Varying a minibinder against PTS glucose transporter subunit IIB

Our target, from Vibrionaceae PTS glucose transporter subunit IIB: MLNRLRQFFHFLTKTNPNIEQEVDDVIAALGGLDNILQSGACATRLRMHLNDTGRVDSEALKQLGAFGVVRLDKQNVQVIFGLKANSYSQLIEQKLQQLK

Our starting binder, 69 residues long: SSEEEAYRQQLKREINLAVMIYLDLIEMAEQEKEEDEDLKKMIEMFRSRLAEIRKELPEEYNEVVAANQ

Structure prediction before any mutation:
Amino acid sequence: MLNRLRQFFHFLTKTNPNIEQEVDDVIAALGGLDNILQSGACATRLRMHLNDTGRVDSEALKQLGAFGVVRLDKQNVQVIFGLKANSYSQLIEQKLQQLK
Amino acid sequence: SSEEEAYRQQLKREINLAVMIYLDLIEMAEQEKEEDEDLKKMIEMFRSRLAEIRKELPEEYNEVVAANQ
Repeated sequence: MLNRLRQFFHFLTKTNPNIEQEVDDVIAALGGLDNILQSGACATRLRMHLNDTGRVDSEALKQLGAFGVVRLDKQNVQVIFGLKANSYSQLIEQKLQQLK
Repeated sequence: SSEEEAYRQQLKREINLAVMIYLDLIEMAEQEKEEDEDLKKMIEMFRSRLAEIRKELPEEYNEVVAANQ
């Protein structure tokens, strides 16, 4: 019982020491950097404005730790990433700004 | 001891994170237009884990719930 709860807490708080590789995998799952118009986040949810949400690989996002994925429309997708949502949003914005 | 208090505070932070994610999953389910079986399974998993937390860590759980009201 306690062992299962410890595993669950690790699942919730797990971080990858190589955050740059992790964010690159997230970007690929969102259809690539050229598919991303703007990134944002709230508490536990990554909010993405994309050229085409049809290019989103929801299964890849879930393998990366997403608890839920919803396509709101053809240009907006939201991903529940927990604590990582704000970090991913900031890193994605940094990459977008470096292209401009 | 201060070590015991730090451990207890970490448990409460982890419980709070679980509650926040659970509520966010519920909100996402209300926004979706199509049934999503993976989302339903994730919601049920969190519900089950929160029930276990309430049973195993009742003081910490109740403190977190009270603080969120």

Two binder helices lie across the site. There the target presents a helix bearing R4, L5, F8, F9, F11 and L12, strands bearing R45, F67, V70 and I80, and loops bearing T44, G82 and L83. Every structure and binding effect we discuss is computed rather than measured, and may be mistaken.

1. Consider D24→A. In the binder's first helix, D24 hydrogen-bonds to target T44, touches I80, and makes a salt bridge and a backbone hydrogen bond with R45. Does alanine raise, lower or preserve binding? It lowers predicted binding sharply. No reliable bound arrangement emerges, suggesting that those polar links help anchor the binder.

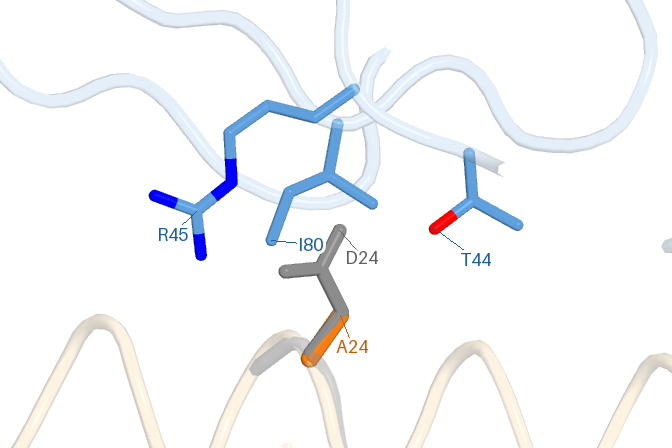
D24→A overlaid on the earlier pose, with the old side chain gray, the new one orange, and target T44, R45 and I80 blue. Each close-up shows one of several predicted models, with close polar atoms joined by dashes; the discussion ignores those that don't recur across predictions.

2. What's the outcome of D24→F, which puts a ring where aspartate meets target T44, R45 and I80? A large predicted reduction. The binder's placement becomes uncertain; hydrophobic bulk apparently cannot substitute for the carboxylate.

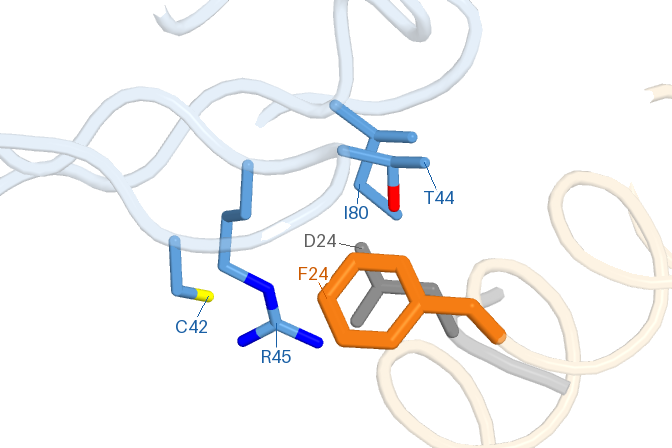
D24→F overlaid on the earlier pose, beside target C42, T44, R45 and I80.

3. Binder A18, in the first helix, rests against target F8. Does A18→Q leave binding better or worse? Far worse, by prediction, with no convincing docked position. A longer, polar side chain is probably hard to bury against this greasy target helix.

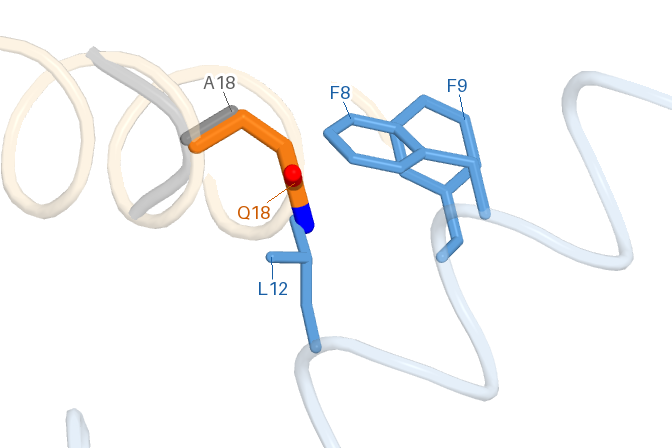
A18→Q overlaid on the earlier pose, beside target F8, F9 and L12.

4. What happens if we go with K55→R, where the second helix's lysine has no lasting contact with the target? Predicted binding improves, and we carry R55 forward in the best design so far. Arginine makes no lasting contact either, so the interface does not explain the gain.

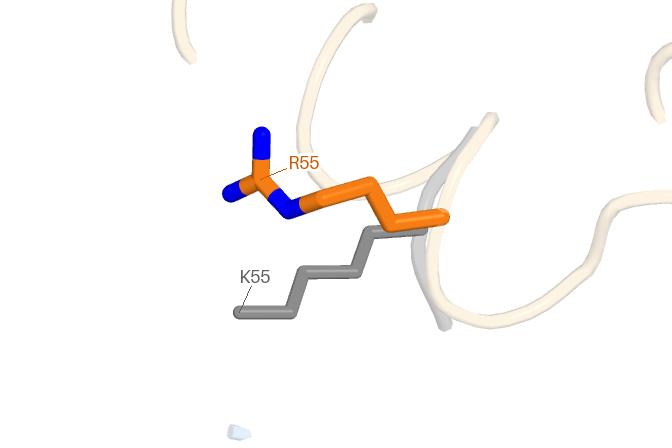
K55→R, with no target residue near enough to draw.

5. Binder L25, in the first helix, lies against target F67 and I80. Quick check on L25→I: gain, loss or wash? A large predicted loss. Isoleucine keeps I80 but loses F67. Binder I21 and Q31 also lose target G82 and R45, respectively, although binder D38 gains packing against target K62. Branching nearer the backbone likely spoils the fit.

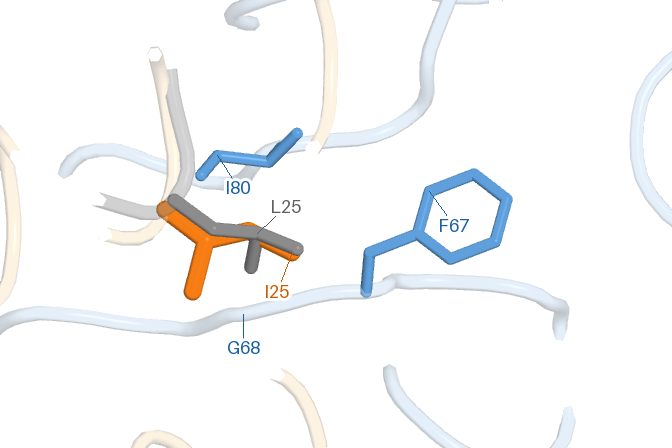
L25→I beside target F67, G68 and I80.

6. In the best design so far, first-helix Q31 hydrogen-bonds to target R45. Is Q31→E an upgrade? No, it's a steep predicted downgrade, without a dependable binding mode. An acid near arginine sounds attractive, but binder D24 and E27 already sit nearby, and another negative charge may be too many.

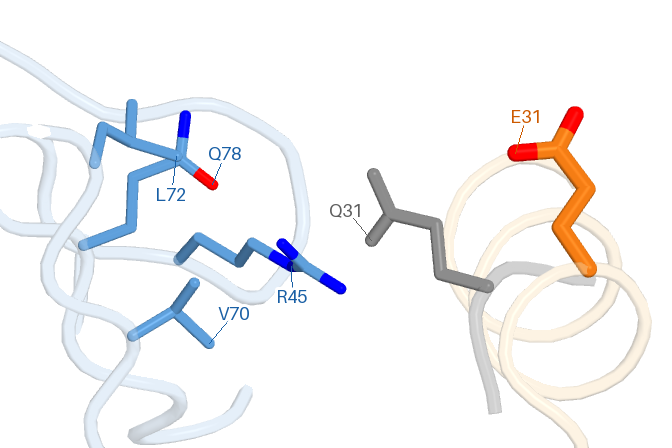
Q31→E beside target R45, V70, L72 and Q78.

7. Consider E52→V in the second helix, where glutamate touches target M1 and forms a salt bridge with R4. Does binding rise, fall or hold? It is predicted to fall. Valine touches target L5 instead, and binder M28 loses target R45. The new hydrophobic contact probably does not repay the lost charge pair.

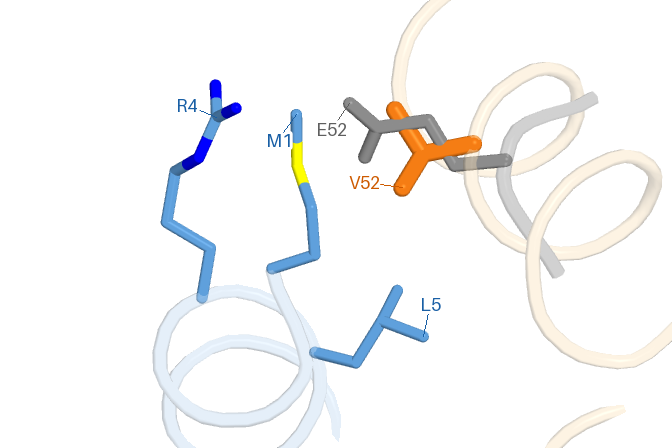
E52→V beside target M1, R4 and L5.

8. Return to binder D24, bonded to target T44 and R45. What's the outcome of D24→K? A large reduction in computed binding, and the binder finds no trustworthy placement. Lysine presumably turns attraction to R45 into repulsion.

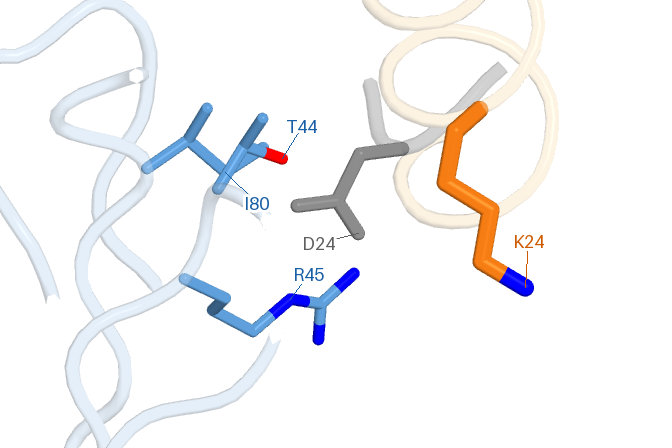
D24→K overlaid on the earlier pose, beside target T44, R45 and I80.

9. Binder L17, in the first helix, nestles against target L12 and L83. Is L17→M better or worse than the best design so far? Worse, in the prediction. Methionine keeps both partners, so the contacts offer no explanation; perhaps its more flexible chain costs more to hold still.

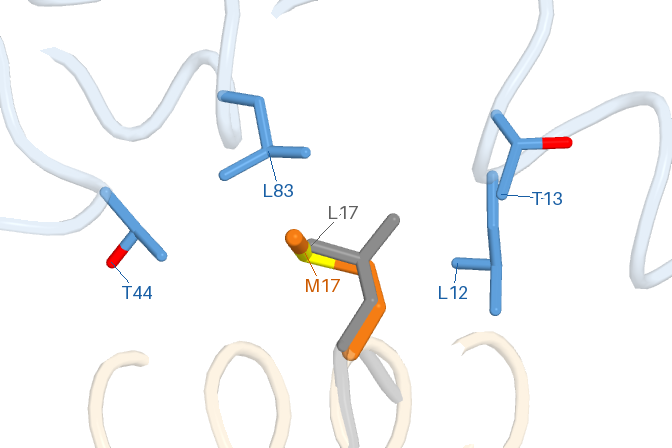
L17→M beside target L12, T13, T44 and L83.

10. Binder E32 sits in a loop and leans on target V70. What happens with E32→A? Predicted binding improves, and A32 joins R55 in the best design so far. Alanine only grazes V70, so the benefit may come from removing a charge beside a hydrophobic side chain.

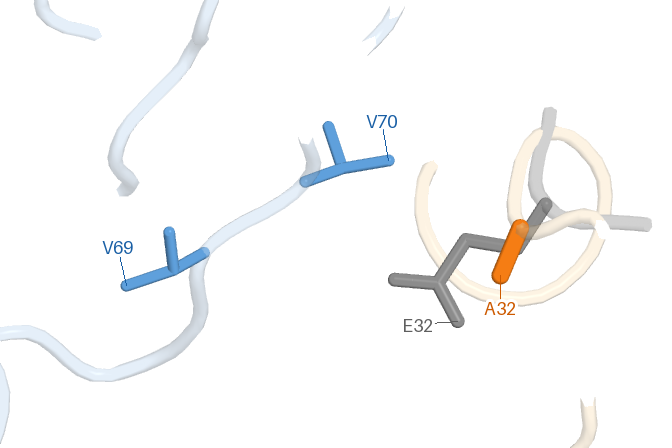
E32→A beside target V69 and V70.

11. Binder R49, in the second helix, touches target F8 and R4, bringing like charges together. Is R49→V a gain, a loss or a wash? A predicted loss. Valine keeps only F8, while binder M45 loses target F11 and binder I53 loses target F8. The packing that arginine supports seems to outweigh the repulsion.

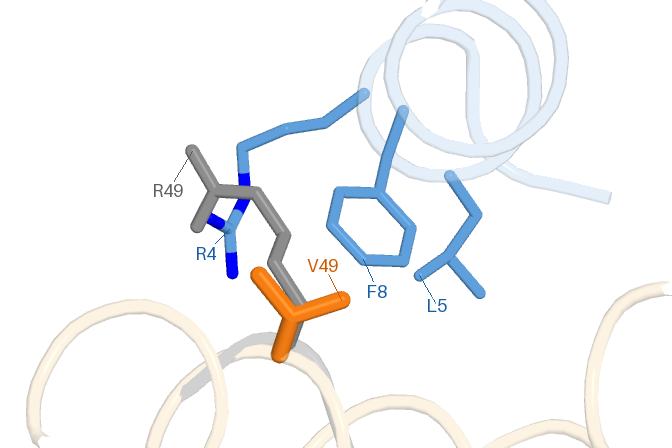
R49→V beside target R4, L5 and F8.

12. Binder D38, in the second helix, forms a salt bridge with target K62 near the like-charged target E59. Is D38→E an upgrade? No, it's a predicted downgrade. Both relationships persist with the longer acid, leaving the cause unclear.

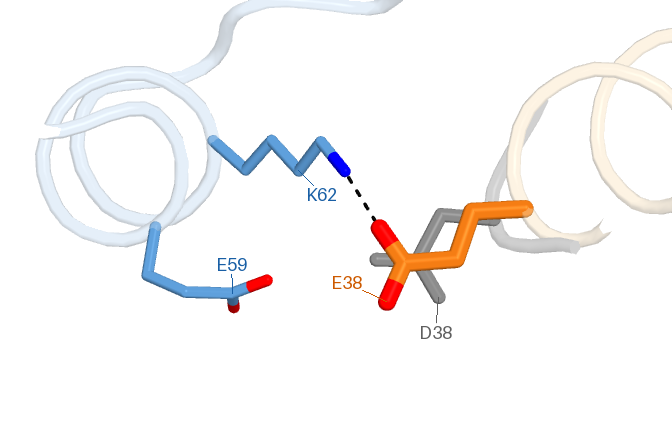
D38→E beside target E59 and K62.

13. Consider D24→S, again replacing the aspartate that meets target T44, R45 and I80. Does it raise, lower or preserve binding? It lowers predicted binding. Serine keeps the hydrogen bonds and the I80 contact but lacks the salt bridge. Binder E27 now pairs with target R45, and binder M28 shifts from target R45 to Q78. Retaining the hydrogen bonds may be why this drop is milder than alanine's.

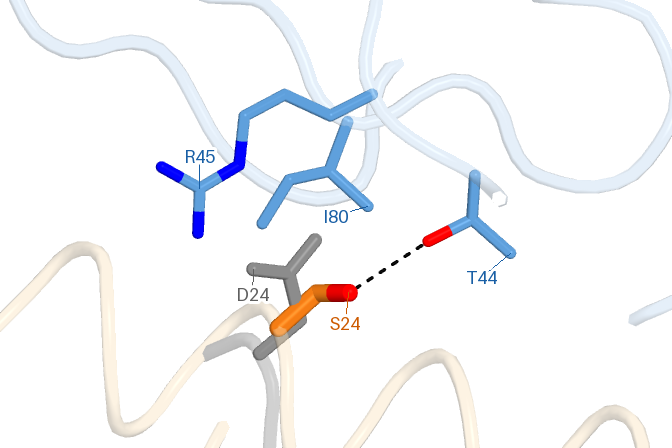
D24→S beside target T44, R45 and I80.

14. What's the outcome of E14→Q, where the first helix's glutamate lies against target F9? No meaningful predicted shift, so we keep E14. Glutamine still touches F9, though binder L11 no longer does. The charge here appears to matter little.

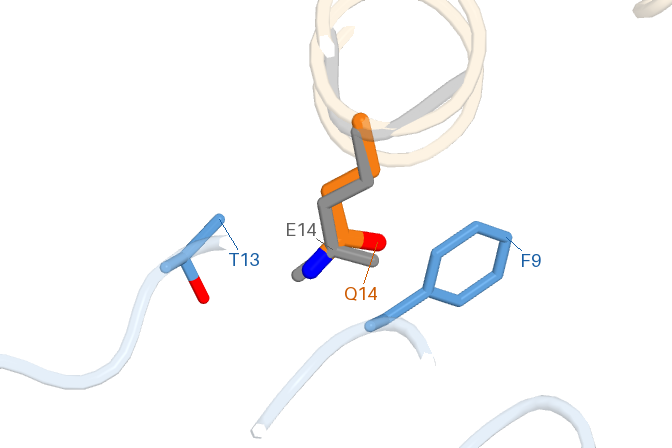
E14→Q beside target F9 and T13.

15. A18→G removes the binder methyl group that touches target F8. Is binding better or worse? Neither; it is modelled as about equal, and A18 stays. Glycine just brushes target L12, while binder F46 gains target F11 and binder E52 gains target M1, possibly offsetting the missing methyl.

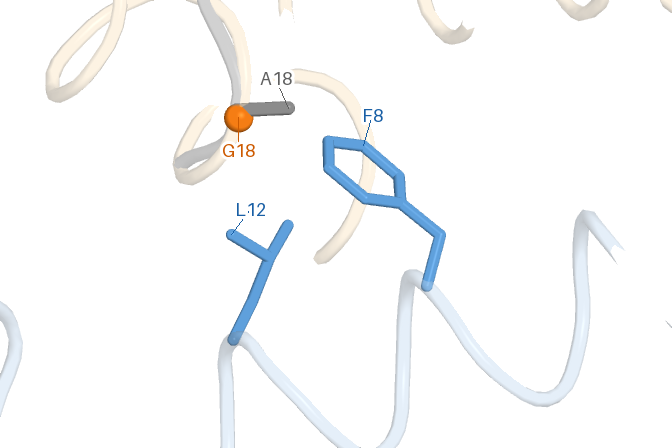
A18→G beside target F8 and L12.

16. What happens with D24→W, at the binder's link to target T44, R45 and I80? Predicted binding gets much weaker, and no credible complex emerges. Tryptophan lacks the negative charge and is probably too large for this spot.

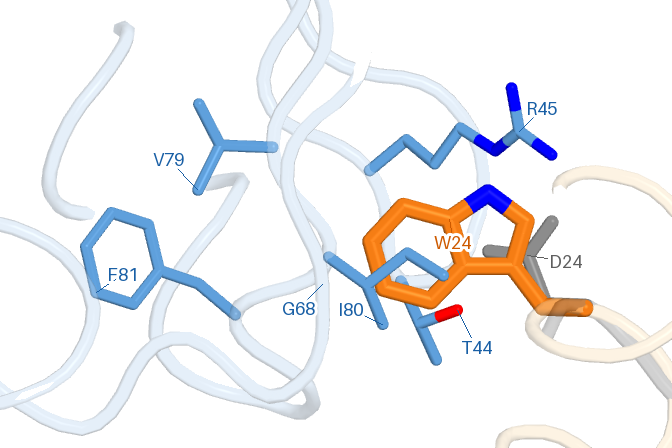
D24→W overlaid on the earlier pose, beside target T44, R45, G68, V79, I80 and F81.

17. Quick check on A18→F, replacing the binder alanine against target F8: gain, loss or wash? A predicted loss. The ring reaches target F8, F9 and L12, but binder M45 loses target F11 and binder I53 loses target F8. Its bulk may wedge the second helix away, though it suits this oily surface better than polar glutamine.

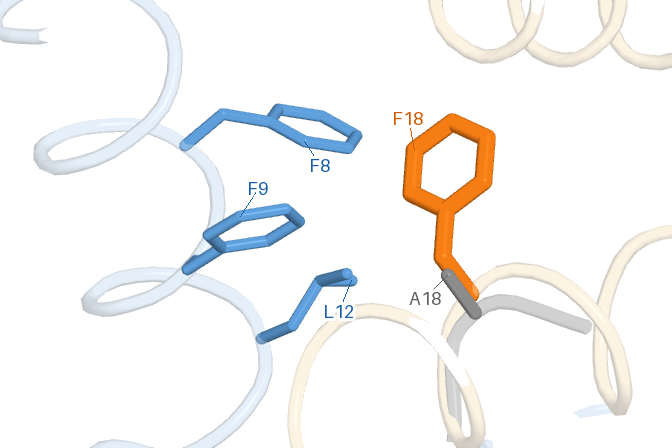
A18→F beside target F8, F9 and L12.

18. Is L17→F, at the binder leucine touching target L12 and L83, an upgrade? No, it's a large predicted downgrade. Phenylalanine keeps L83 but trades L12 for target T13. Taken with methionine, this suggests that the site prefers leucine's particular shape.

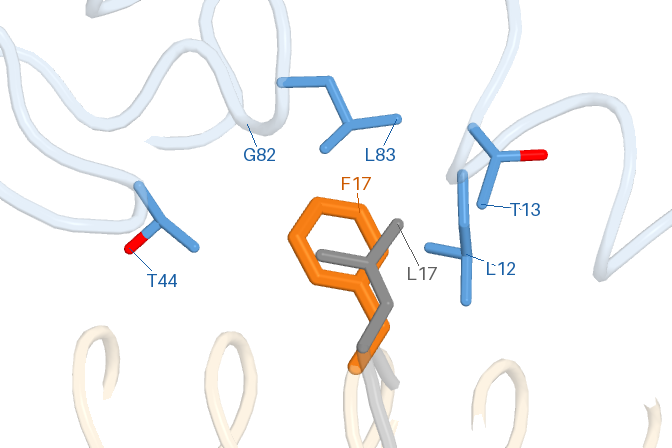
L17→F beside target L12, T13, T44, G82 and L83.

The best design overall carries K55→R + E32→A and is predicted to bind far better than the start: SSEEEAYRQQLKREINLAVMIYLDLIEMAEQAKEEDEDLKKMIEMFRSRLAEIRRELPEEYNEVVAANQ

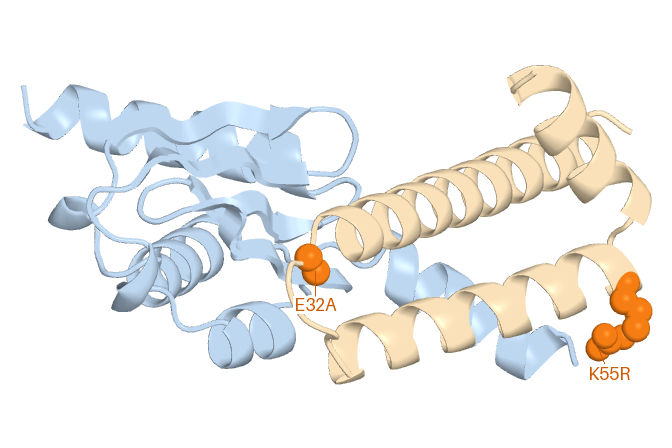
The final complex, with the target pale blue, the binder pale orange, and binder A32 and R55 as orange spheres.

So what does this target want? The predictions favor a polar anchor amid closely fitted hydrophobic packing. The anchor is binder D24 against target T44 and R45, supported by a neutral Q31. Around it, they favor leucine at binder positions 17 and 25 and a small residue at 18. Binder I21, M28, M42, M45, F46 and I53 add to the modelled packing, though no variant tests them.

On the second helix, the predictions favor binder D38 facing target K62, binder E52 facing target R4, and the long R49 lying against target F8. They also prefer alanine at binder position 32 and, for unexplained reasons, arginine at 55, while 14 accepts glutamate or glutamine. They argue against replacing D24, placing an acid at 31, enlarging 18, reshaping either leucine, lengthening D38, or trading the long charged side chains at 49 and 52 for valine.